# Substitutions in a nanobody against a protein adenylyltransferase

Our target is a protein adenylyltransferase: MTIPHIAIPRNKIVEFCRKWQIRELALFGSVLRDDFRPDSDIDVLVTFREEAKHTLFDLVHMEKELKEIFGREVDIVSRRGIESSRNYIRRNAILSSAEAVYAA

Our starting binder is this nanobody, numbered sequentially along its chain: EVQLVESGGGLVQPGRSLTLSCAASGFTLSNYIMGWYRQAPGKQRELVAAIRGSKADYADSVKGRFTISRDNAKNSIYLQMNSLRPEDTALYYCAAVKEVGSFEKYWGQGTQVTVSS

Here is the predicted structure of the unmutated complex.
Amino acid sequence: MTIPHIAIPRNKIVEFCRKWQIRELALFGSVLRDDFRPDSDIDVLVTFREEAKHTLFDLVHMEKELKEIFGREVDIVSRRGIESSRNYIRRNAILSSAEAVYAA
Amino acid sequence: EVQLVESGGGLVQPGRSLTLSCAASGFTLSNYIMGWYRQAPGKQRELVAAIRGSKADYADSVKGRFTISRDNAKNSIYLQMNSLRPEDTALYYCAAVKEVGSFEKYWGQGTQVTVSS
């Protein structure tokens, strides 16, 4: 089936990923399922380039920028953050279901 | 059991100062990225100060007025809030995460700061 219940502004996503040193950006969670609602948050999995040295405040800025791009709240999870998680069921579910919308 | 307990909130006049404390138990605070968040009524929770090792960062709206610090011996972090303004009124939360972009985050219950004349 096609991706998501939302429009994907490709030019804005490419600009965002280049700005924030992201080599892959994927969607996961409810945006890929039938239970996605107009007020649902968008779950985003990012894979940063190895040289990226982002702070917690960089993440805040990224979420704000993605909110402007998608028009709704966005939750960013990083690949490094998910791979360090002890919750292997959630980790595996995210990694197996995520759908890339940008890859460099 | 991981716990974060905030304290030190209260009602203060504009221009005054407060010190918030956050005591951690069930984990070693120095192994985590720590932060102070705040949430005003009708607004979303926002990060105001963060500390990782010796590096502190601040939101622009509080830079120069707020100082985050850590006392590893007391397993605690602090937020010194100077020159308080009415727009600083919020419920202040302490938080801990292992990595940037982790979906596992620990929160305290919050402590209320009200800045009003």
């Amino acid at each position: 089936m096609t991706i998501p219940h939302i429009a994907i502004p490709r030019n804005k996503i490419v600009e965002f990923c280049r700005k924030w040193q992201i080599r892959e950006l994927a969607l996961f969670g409810s945006v890929l399922r039938d239970d996605f609602r107009p007020d649902s948050d968008i779950d985003v999995l990012v894979t940063f380039r190895e040289e990226a040295k982002h702070t917690l405040f960089d993440l805040v800025h990224m979420e704000k920028e993605l909110k402007e791009i998608f028009g709704r709240e966005v939750d960013i999870v990083s690949r490094r953050g998910i791979e360090s998680s002890r919750n292997y069921i959630r980790r595996n579910a995210i990694l197996s279901s995520a759908e890339a919308v940008y890859a460099a | 059991e991981v716990q974060l307990v905030e304290s030190g909130g209260g009602l203060v006049q504009p221009g005054r100062s407060l010190t918030l404390s956050c005591a951690a138990s069930g984990f070693t605070l120095s192994n985590y990225i720590m932060g102070w968040y705040r949430q005003a009524p009708g607004k979303q929770r926002e990060l105001v100060a963060a500390i990782r090792g010796s590096k502190a960062d601040y939101a622009d709206s509080v830079k120069g007025r707020f100082t985050i610090s850590r006392d590893n011996a007391k397993n605690s972090i602090y937020l010194q809030m100077n020159s308080l303004r009415p727009e600083d009124t919020a419920l202040y939360y302490c938080a801990a995460v292992k990595e940037v972009g982790s979906f596992e985050k620990y929160w305290g219950q919050g402590t209320q700061v009200t800045v009003s004349s």

Every structure and outcome here is a computed prediction, with no laboratory measurement behind it.

## Val100→Phe and Glu104→Arg

We begin with Val100→Phe and Glu104→Arg in the binder's CDR3, a pair predicted to be harmless. Val100 only grazes target Gly81, whereas phenylalanine rests against target Arg80 and makes a backbone hydrogen bond with Gly81. Binder Phe103 also reaches target Glu63, while neither residue at 104 holds a contact. The added contacts bring no advantage, so the starting design remains the template, our best design so far.

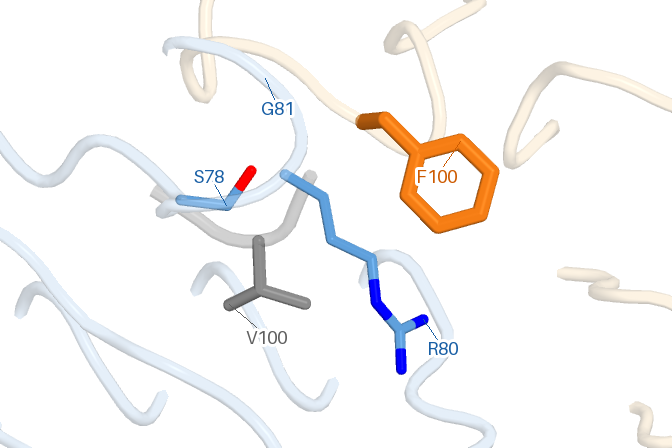
Val100→Phe beside target Ser78, Arg80 and Gly81, with the old side chain gray, the new one orange and target residues blue. Dashes in these pictures mark polar contacts in a single prediction; the text counts only contacts that most of the models share.

## Asp57→Leu and Val100→Thr

With Asp57→Leu in CDR2 and Val100→Thr, the binder ranks worse. In the template, Asp57 lies against target Phe57. You might expect leucine to suit that aromatic neighbor, but the mutant cannot be placed reliably on the target, leaving us no new contacts to interpret.

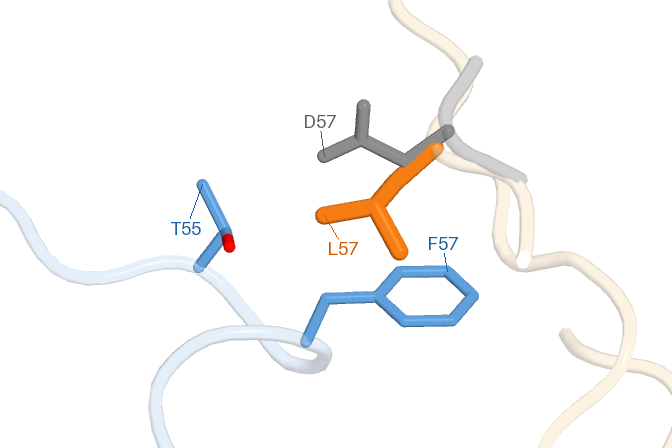
Asp57→Leu, overlaid on the template's pose, with target Thr55 and Phe57.

## Asp57→Gln and Val100→Gly

Asp57→Gln with Val100→Gly is predicted to diminish binding. Glutamine removes the charge beside target Phe57, and glycine removes the side chain near target Gly81, possibly loosening CDR3. The pose is uncertain, though, and we cannot separate the two effects.

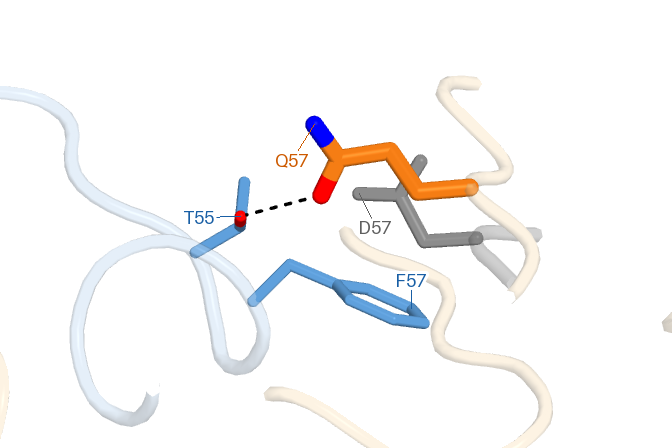
Asp57→Gln with target Thr55 and Phe57.

## Tyr58→Asp

Tyr58→Asp alone leaves the ranking about where it was. Both side chains merely brush target Phe57, which may be why so drastic a chemical change matters so little. We keep the template.

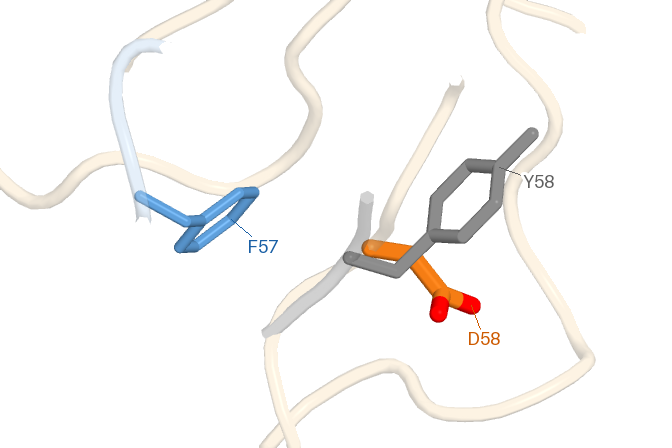
Tyr58→Asp near target Phe57.

## Val100→Leu and Glu104→Pro

Now take Val100→Leu with Glu104→Pro, which ranks level with the template. Leucine nestles among target Phe48, His54, Leu56 and Leu59, and its backbone hydrogen-bonds to target Ser78. Binder Glu99 and Ser102 pick up target Arg80 and Gly81, respectively, while position 104 still has no lasting partner. The contacts don't explain why this fuller interface earns nothing, and neither substitution is kept.

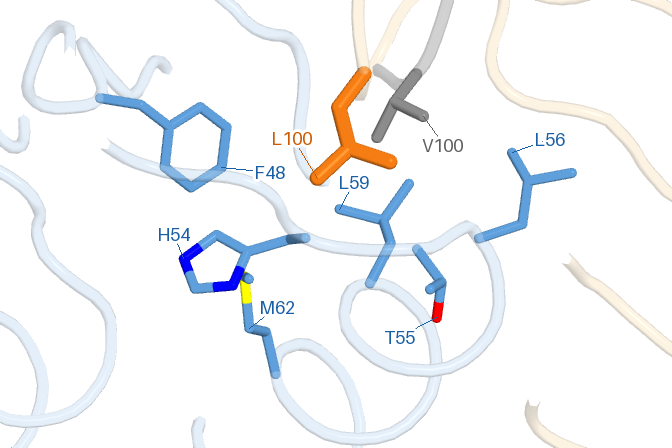
Val100→Leu among target Phe48, His54, Thr55, Leu56, Leu59 and Met62.

## Lys98→Glu

The single substitution Lys98→Glu, in CDR3, is predicted to be harmful. The lysine has no stable contact with the target, and the mutant has no dependable pose. Reversing the charge might disturb the loop's shape, but that is conjecture.

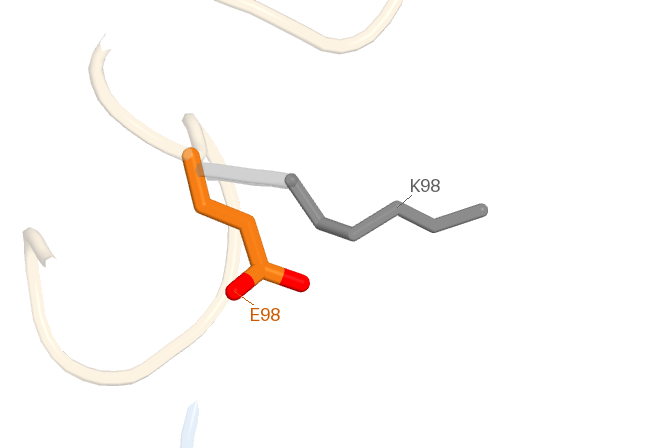
Lys98→Glu, with no target residue near enough to draw.

## Lys55→Gly and Ala59→Tyr

Two CDR2 substitutions, Lys55→Gly and Ala59→Tyr, are together predicted to boost binding. Position 55 makes no sustained contact either way, and tyrosine leans on target Phe57 as alanine did. The differences lie elsewhere: binder Glu99 gains target Arg80 and Gly81, binder Val100 gains target His54, and binder Ala50 loses target Leu56. Perhaps the altered CDR2 lets the whole nanobody settle differently, though we cannot credit either substitution alone. This mutant becomes the template.

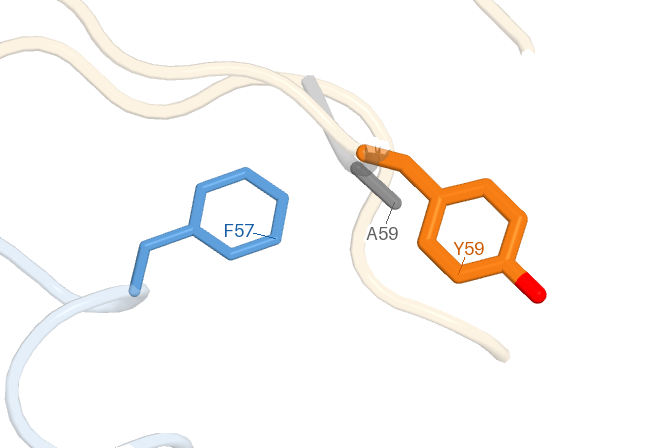
Ala59→Tyr beside target Phe57.

## Asp57→Gly and Val100→Phe

On this template, Asp57→Gly plus Val100→Phe ranks worse. Glycine removes a negative charge close to target Asp58, but gives up most of the contact with target Phe57. Phenylalanine keeps valine's neighbors, adds target Leu56 and pairs with the backbone of target Ser78. Meanwhile, binder Gly101 loses its own backbone bond to Ser78, and binder Glu104 lets go of target Ser85. Those losses may outweigh the new packing.

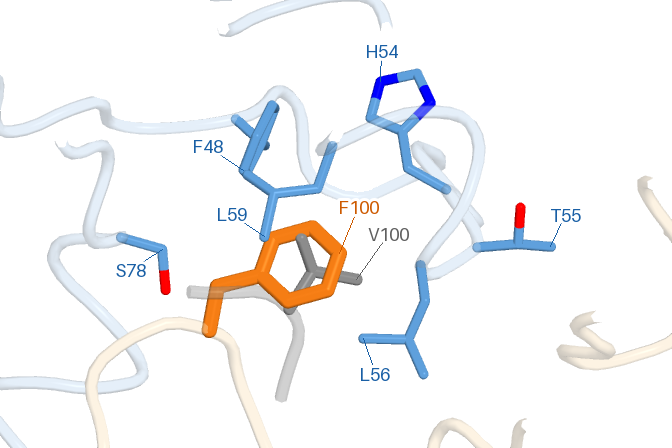
Val100→Phe with target Phe48, His54, Thr55, Leu56, Leu59 and Ser78.

## Tyr59→Ala and Val97→Asp

Next, Tyr59→Ala comes with Val97→Asp in CDR3, and the mutant is predicted to bind far more tightly. Alanine still meets target Phe57, and aspartate, like valine, only skims target Leu56. Binder Ala50 even loses target Phe57, and binder Arg52 loses target Lys53 and His54. These contacts don't account for so large a gain, but evidently the tyrosine is dispensable here. Our new template is the starting sequence with Gly55 and Asp97.

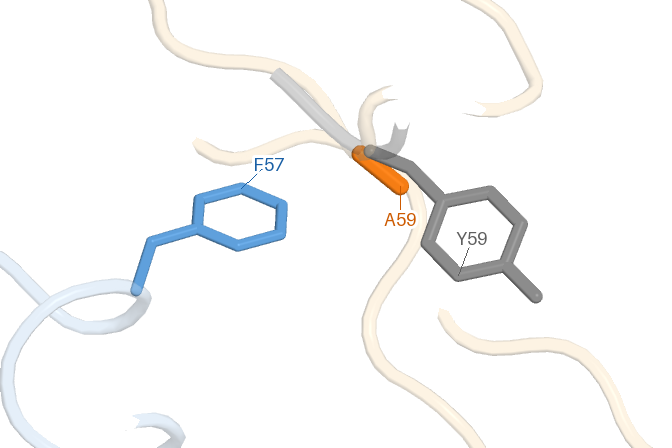
Tyr59→Ala next to target Phe57.

## Asp57→Ile and Glu99→Gln

Combining Asp57→Ile with Glu99→Gln is predicted to be very harmful. Yet isoleucine keeps target Phe57 and adds Thr55, while glutamine keeps target Arg80, adds Gly81 and hydrogen-bonds to Ser84. Binder Gln44 also bonds to target Glu73, although binder Phe103 slips off target Ser85. One plausible cost is the lost attraction between Glu99 and the target's positive Arg80, but the substitution at 57 could matter as much.

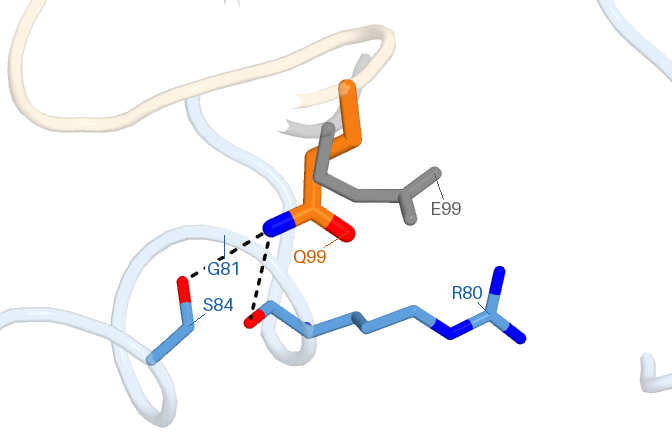
Glu99→Gln with target Arg80, Gly81 and Ser84.

## Val100→Ser and Glu104→Gln

The mutant carrying Val100→Ser and Glu104→Gln ranks far worse. In the template, Val100 sits against target Thr55 and Leu59, and Glu104 hydrogen-bonds to target Ser85. A small polar serine probably suits that partly greasy spot poorly, and glutamine may be a weaker partner for Ser85. Without a trustworthy pose, we cannot check either idea.

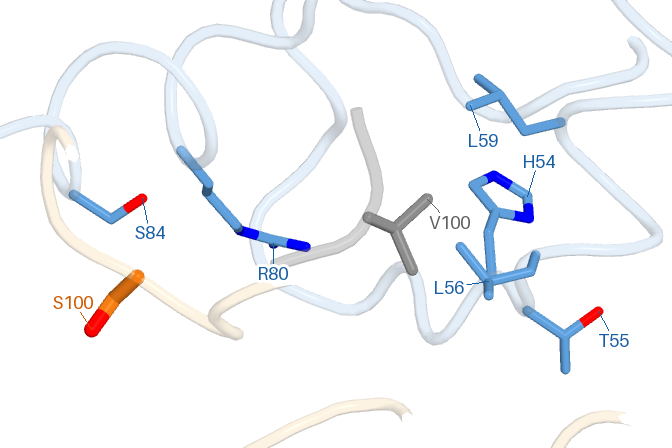
Val100→Ser, overlaid on the template's pose, with target His54, Thr55, Leu56, Leu59, Arg80 and Ser84.

## Ile33→His and Val100→Leu

For Ile33→His in CDR1 together with Val100→Leu, the prediction is weaker binding. Histidine still touches target Leu56, but offers a polar ring where isoleucine offered hydrocarbon. Leucine at 100 keeps the backbone bond to target Ser78 and trades target Leu59 for His54 and Leu56. Since that leucine was tolerated earlier, histidine is the likelier culprit, although the background was different then.

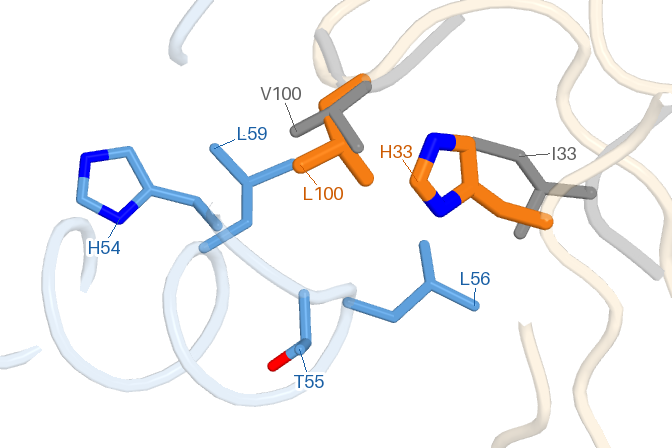
Ile33→His and Val100→Leu with target His54, Thr55, Leu56 and Leu59.

## Phe103→Leu

On its own, Phe103→Leu in CDR3 is predicted to be helpful. Both side chains press against target Val77, Ser85 and Arg90, but leucine reaches target Ile94 in place of Ile82. The smaller, branched side chain may fit this largely hydrophobic site better than a flat ring. Here we can credit a single substitution, and Leu103 joins the template.

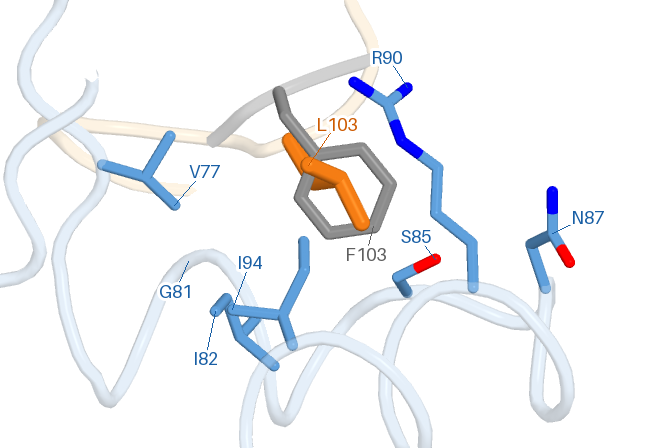
Phe103→Leu among target Val77, Gly81, Ile82, Ser85, Asn87, Arg90 and Ile94.

## Tyr58→Ile and Ala59→Val

Tyr58→Ile and Ala59→Val make no appreciable difference to predicted binding. Position 58 stays at the fringe of target Phe57, and valine rests on that ring as alanine does. Both positions appear permissive, and the template stands.

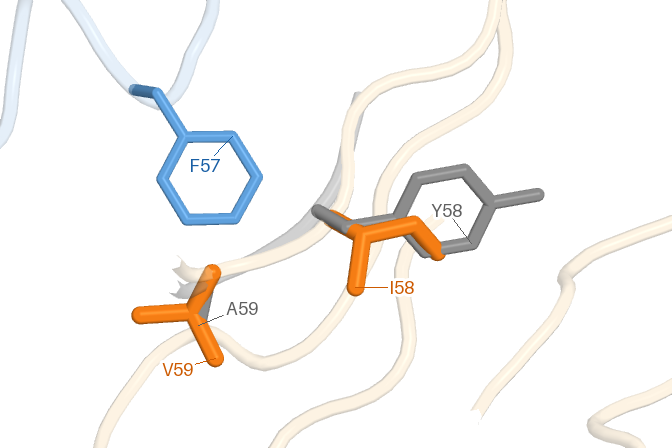
Tyr58→Ile and Ala59→Val near target Phe57.

## Tyr58→Met and Gly101→Tyr

Tyr58→Met with Gly101→Tyr is predicted to diminish binding sharply. Position 58 remains peripheral. The tyrosine at 101 spreads over target Phe48, His54, Ser78 and Arg80, with hydrogen bonds to His54 and Ser78. But glycine's backbone-to-backbone pairing with Ser78 is gone, binder Val100 loses its bond to that serine, and binder Glu99 leaves Arg80. Given how tolerant 58 has been, the bulky tyrosine probably pushes CDR3 out of alignment.

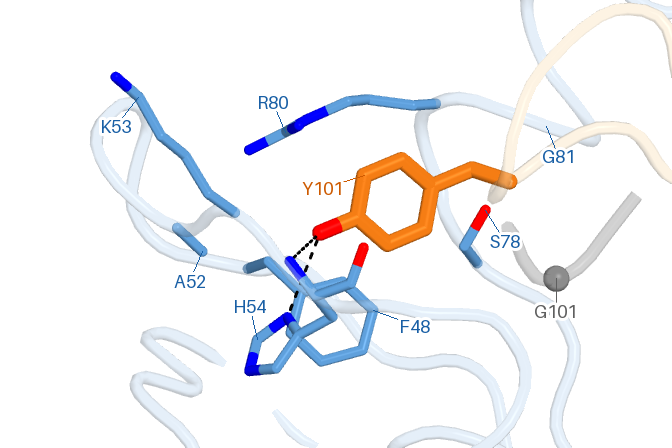
Gly101→Tyr with target Phe48, Ala52, Lys53, His54, Ser78, Arg80 and Gly81.

## Tyr58→Phe and Glu104→Leu

Put in Tyr58→Phe and Glu104→Leu, and the design ranks worse. Phenylalanine, like tyrosine, hardly reaches target Phe57. Leucine's side chain cannot replace glutamate's hydrogen bond to target Ser85 and only grazes target Arg90. That lost bond seems the likely cost, even though binder Leu103 gains target Ile82.

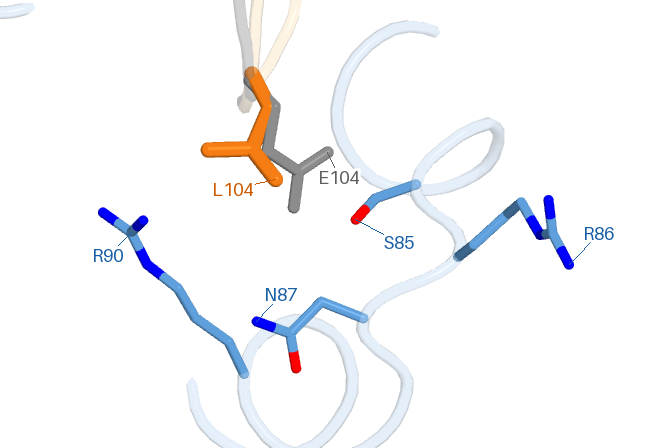
Glu104→Leu with target Ser85, Arg86, Asn87 and Arg90.

## Lys98→Asp and Leu103→Val

With Lys98→Asp and Leu103→Val, the nanobody is predicted to bind more weakly. Aspartate hydrogen-bonds to target Ser84, which lysine only brushes. The shorter valine keeps target Val77 and Arg90 and adds Ile82, but loses Ser85 and Ile94. Either substitution could be responsible: valine may underfill its site, and we have already seen an acid at 98 rank worse.

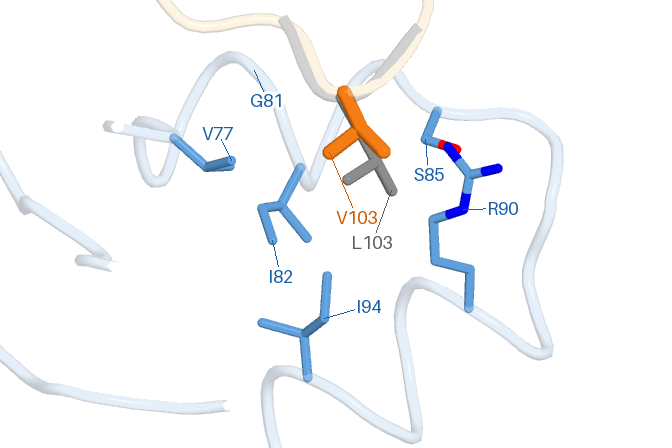
Leu103→Val among target Val77, Gly81, Ile82, Ser85, Arg90 and Ile94.

## Asp97→Ser

Asp97→Ser is predicted to be harmless. A glancing contact with target Leu56 disappears, and binder Leu103 picks up target Ile82. So the earlier gain involving Asp97 probably doesn't depend on its negative charge. The template keeps the aspartate.

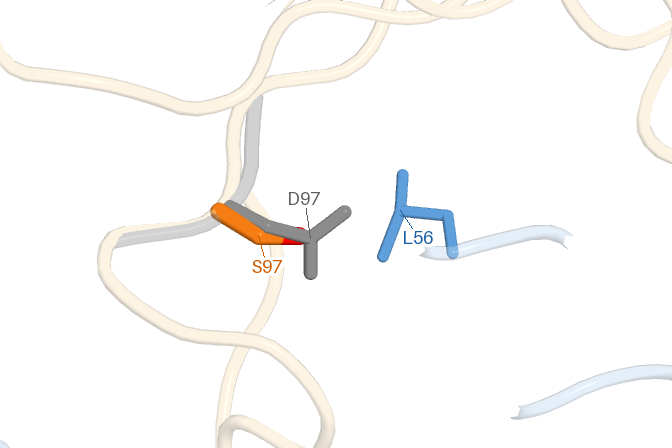
Asp97→Ser near target Leu56.

## What this target wants from a binder

Our best design carries Lys55→Gly, Val97→Asp and Phe103→Leu. It ranks far better than the start, and its interface is predicted with confidence.

Here is its sequence: EVQLVESGGGLVQPGRSLTLSCAASGFTLSNYIMGWYRQAPGKQRELVAAIRGSGADYADSVKGRFTISRDNAKNSIYLQMNSLRPEDTALYYCAADKEVGSLEKYWGQGTQVTVSS

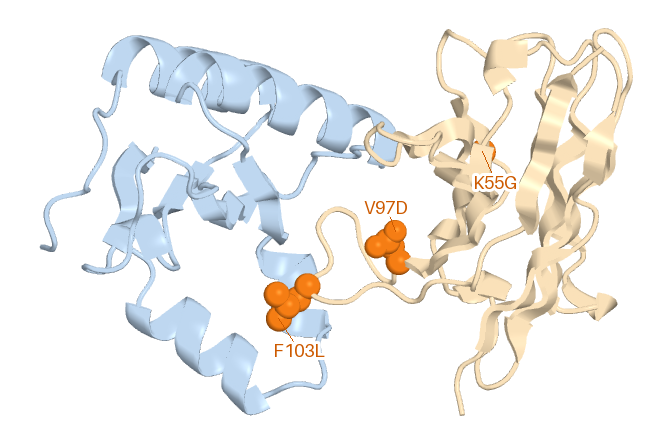
The whole final complex, with the target pale blue, the binder pale orange and side chains that differ from the start as orange spheres.

The predictions favor a mostly hydrophobic cover for the target helix bearing Leu56, Phe57 and Val60, supplied by binder Ile33, Ala50, Ala59 and framework Leu47. Binder Asp57 belongs to this patch too, and every mutant replacing it ranks worse, though always with a second substitution.

In CDR3, they favor Glu99 against target Arg80, a hydrophobic residue such as valine at 100, and glycine at 101, with the backbones of 100 and 101 bonded to target Ser78. Leucine is preferred to phenylalanine at 103, by target Val77 and Ile94, and Glu104 appears worth keeping once it bonds to target Ser85.

Away from the main contacts, the best designs have glycine at binder position 55 and a small polar residue at 97, though neither benefit is isolated. Positions 58 and 59 accept variety.

The predictions argue against an acid at 98 and, on the evidence of paired substitutions, against glycine or polar residues at 100, bulk at 101 and histidine at 33. Above all, they tend to favor preserving CDR3's existing hydrogen bonds over simply adding contacts.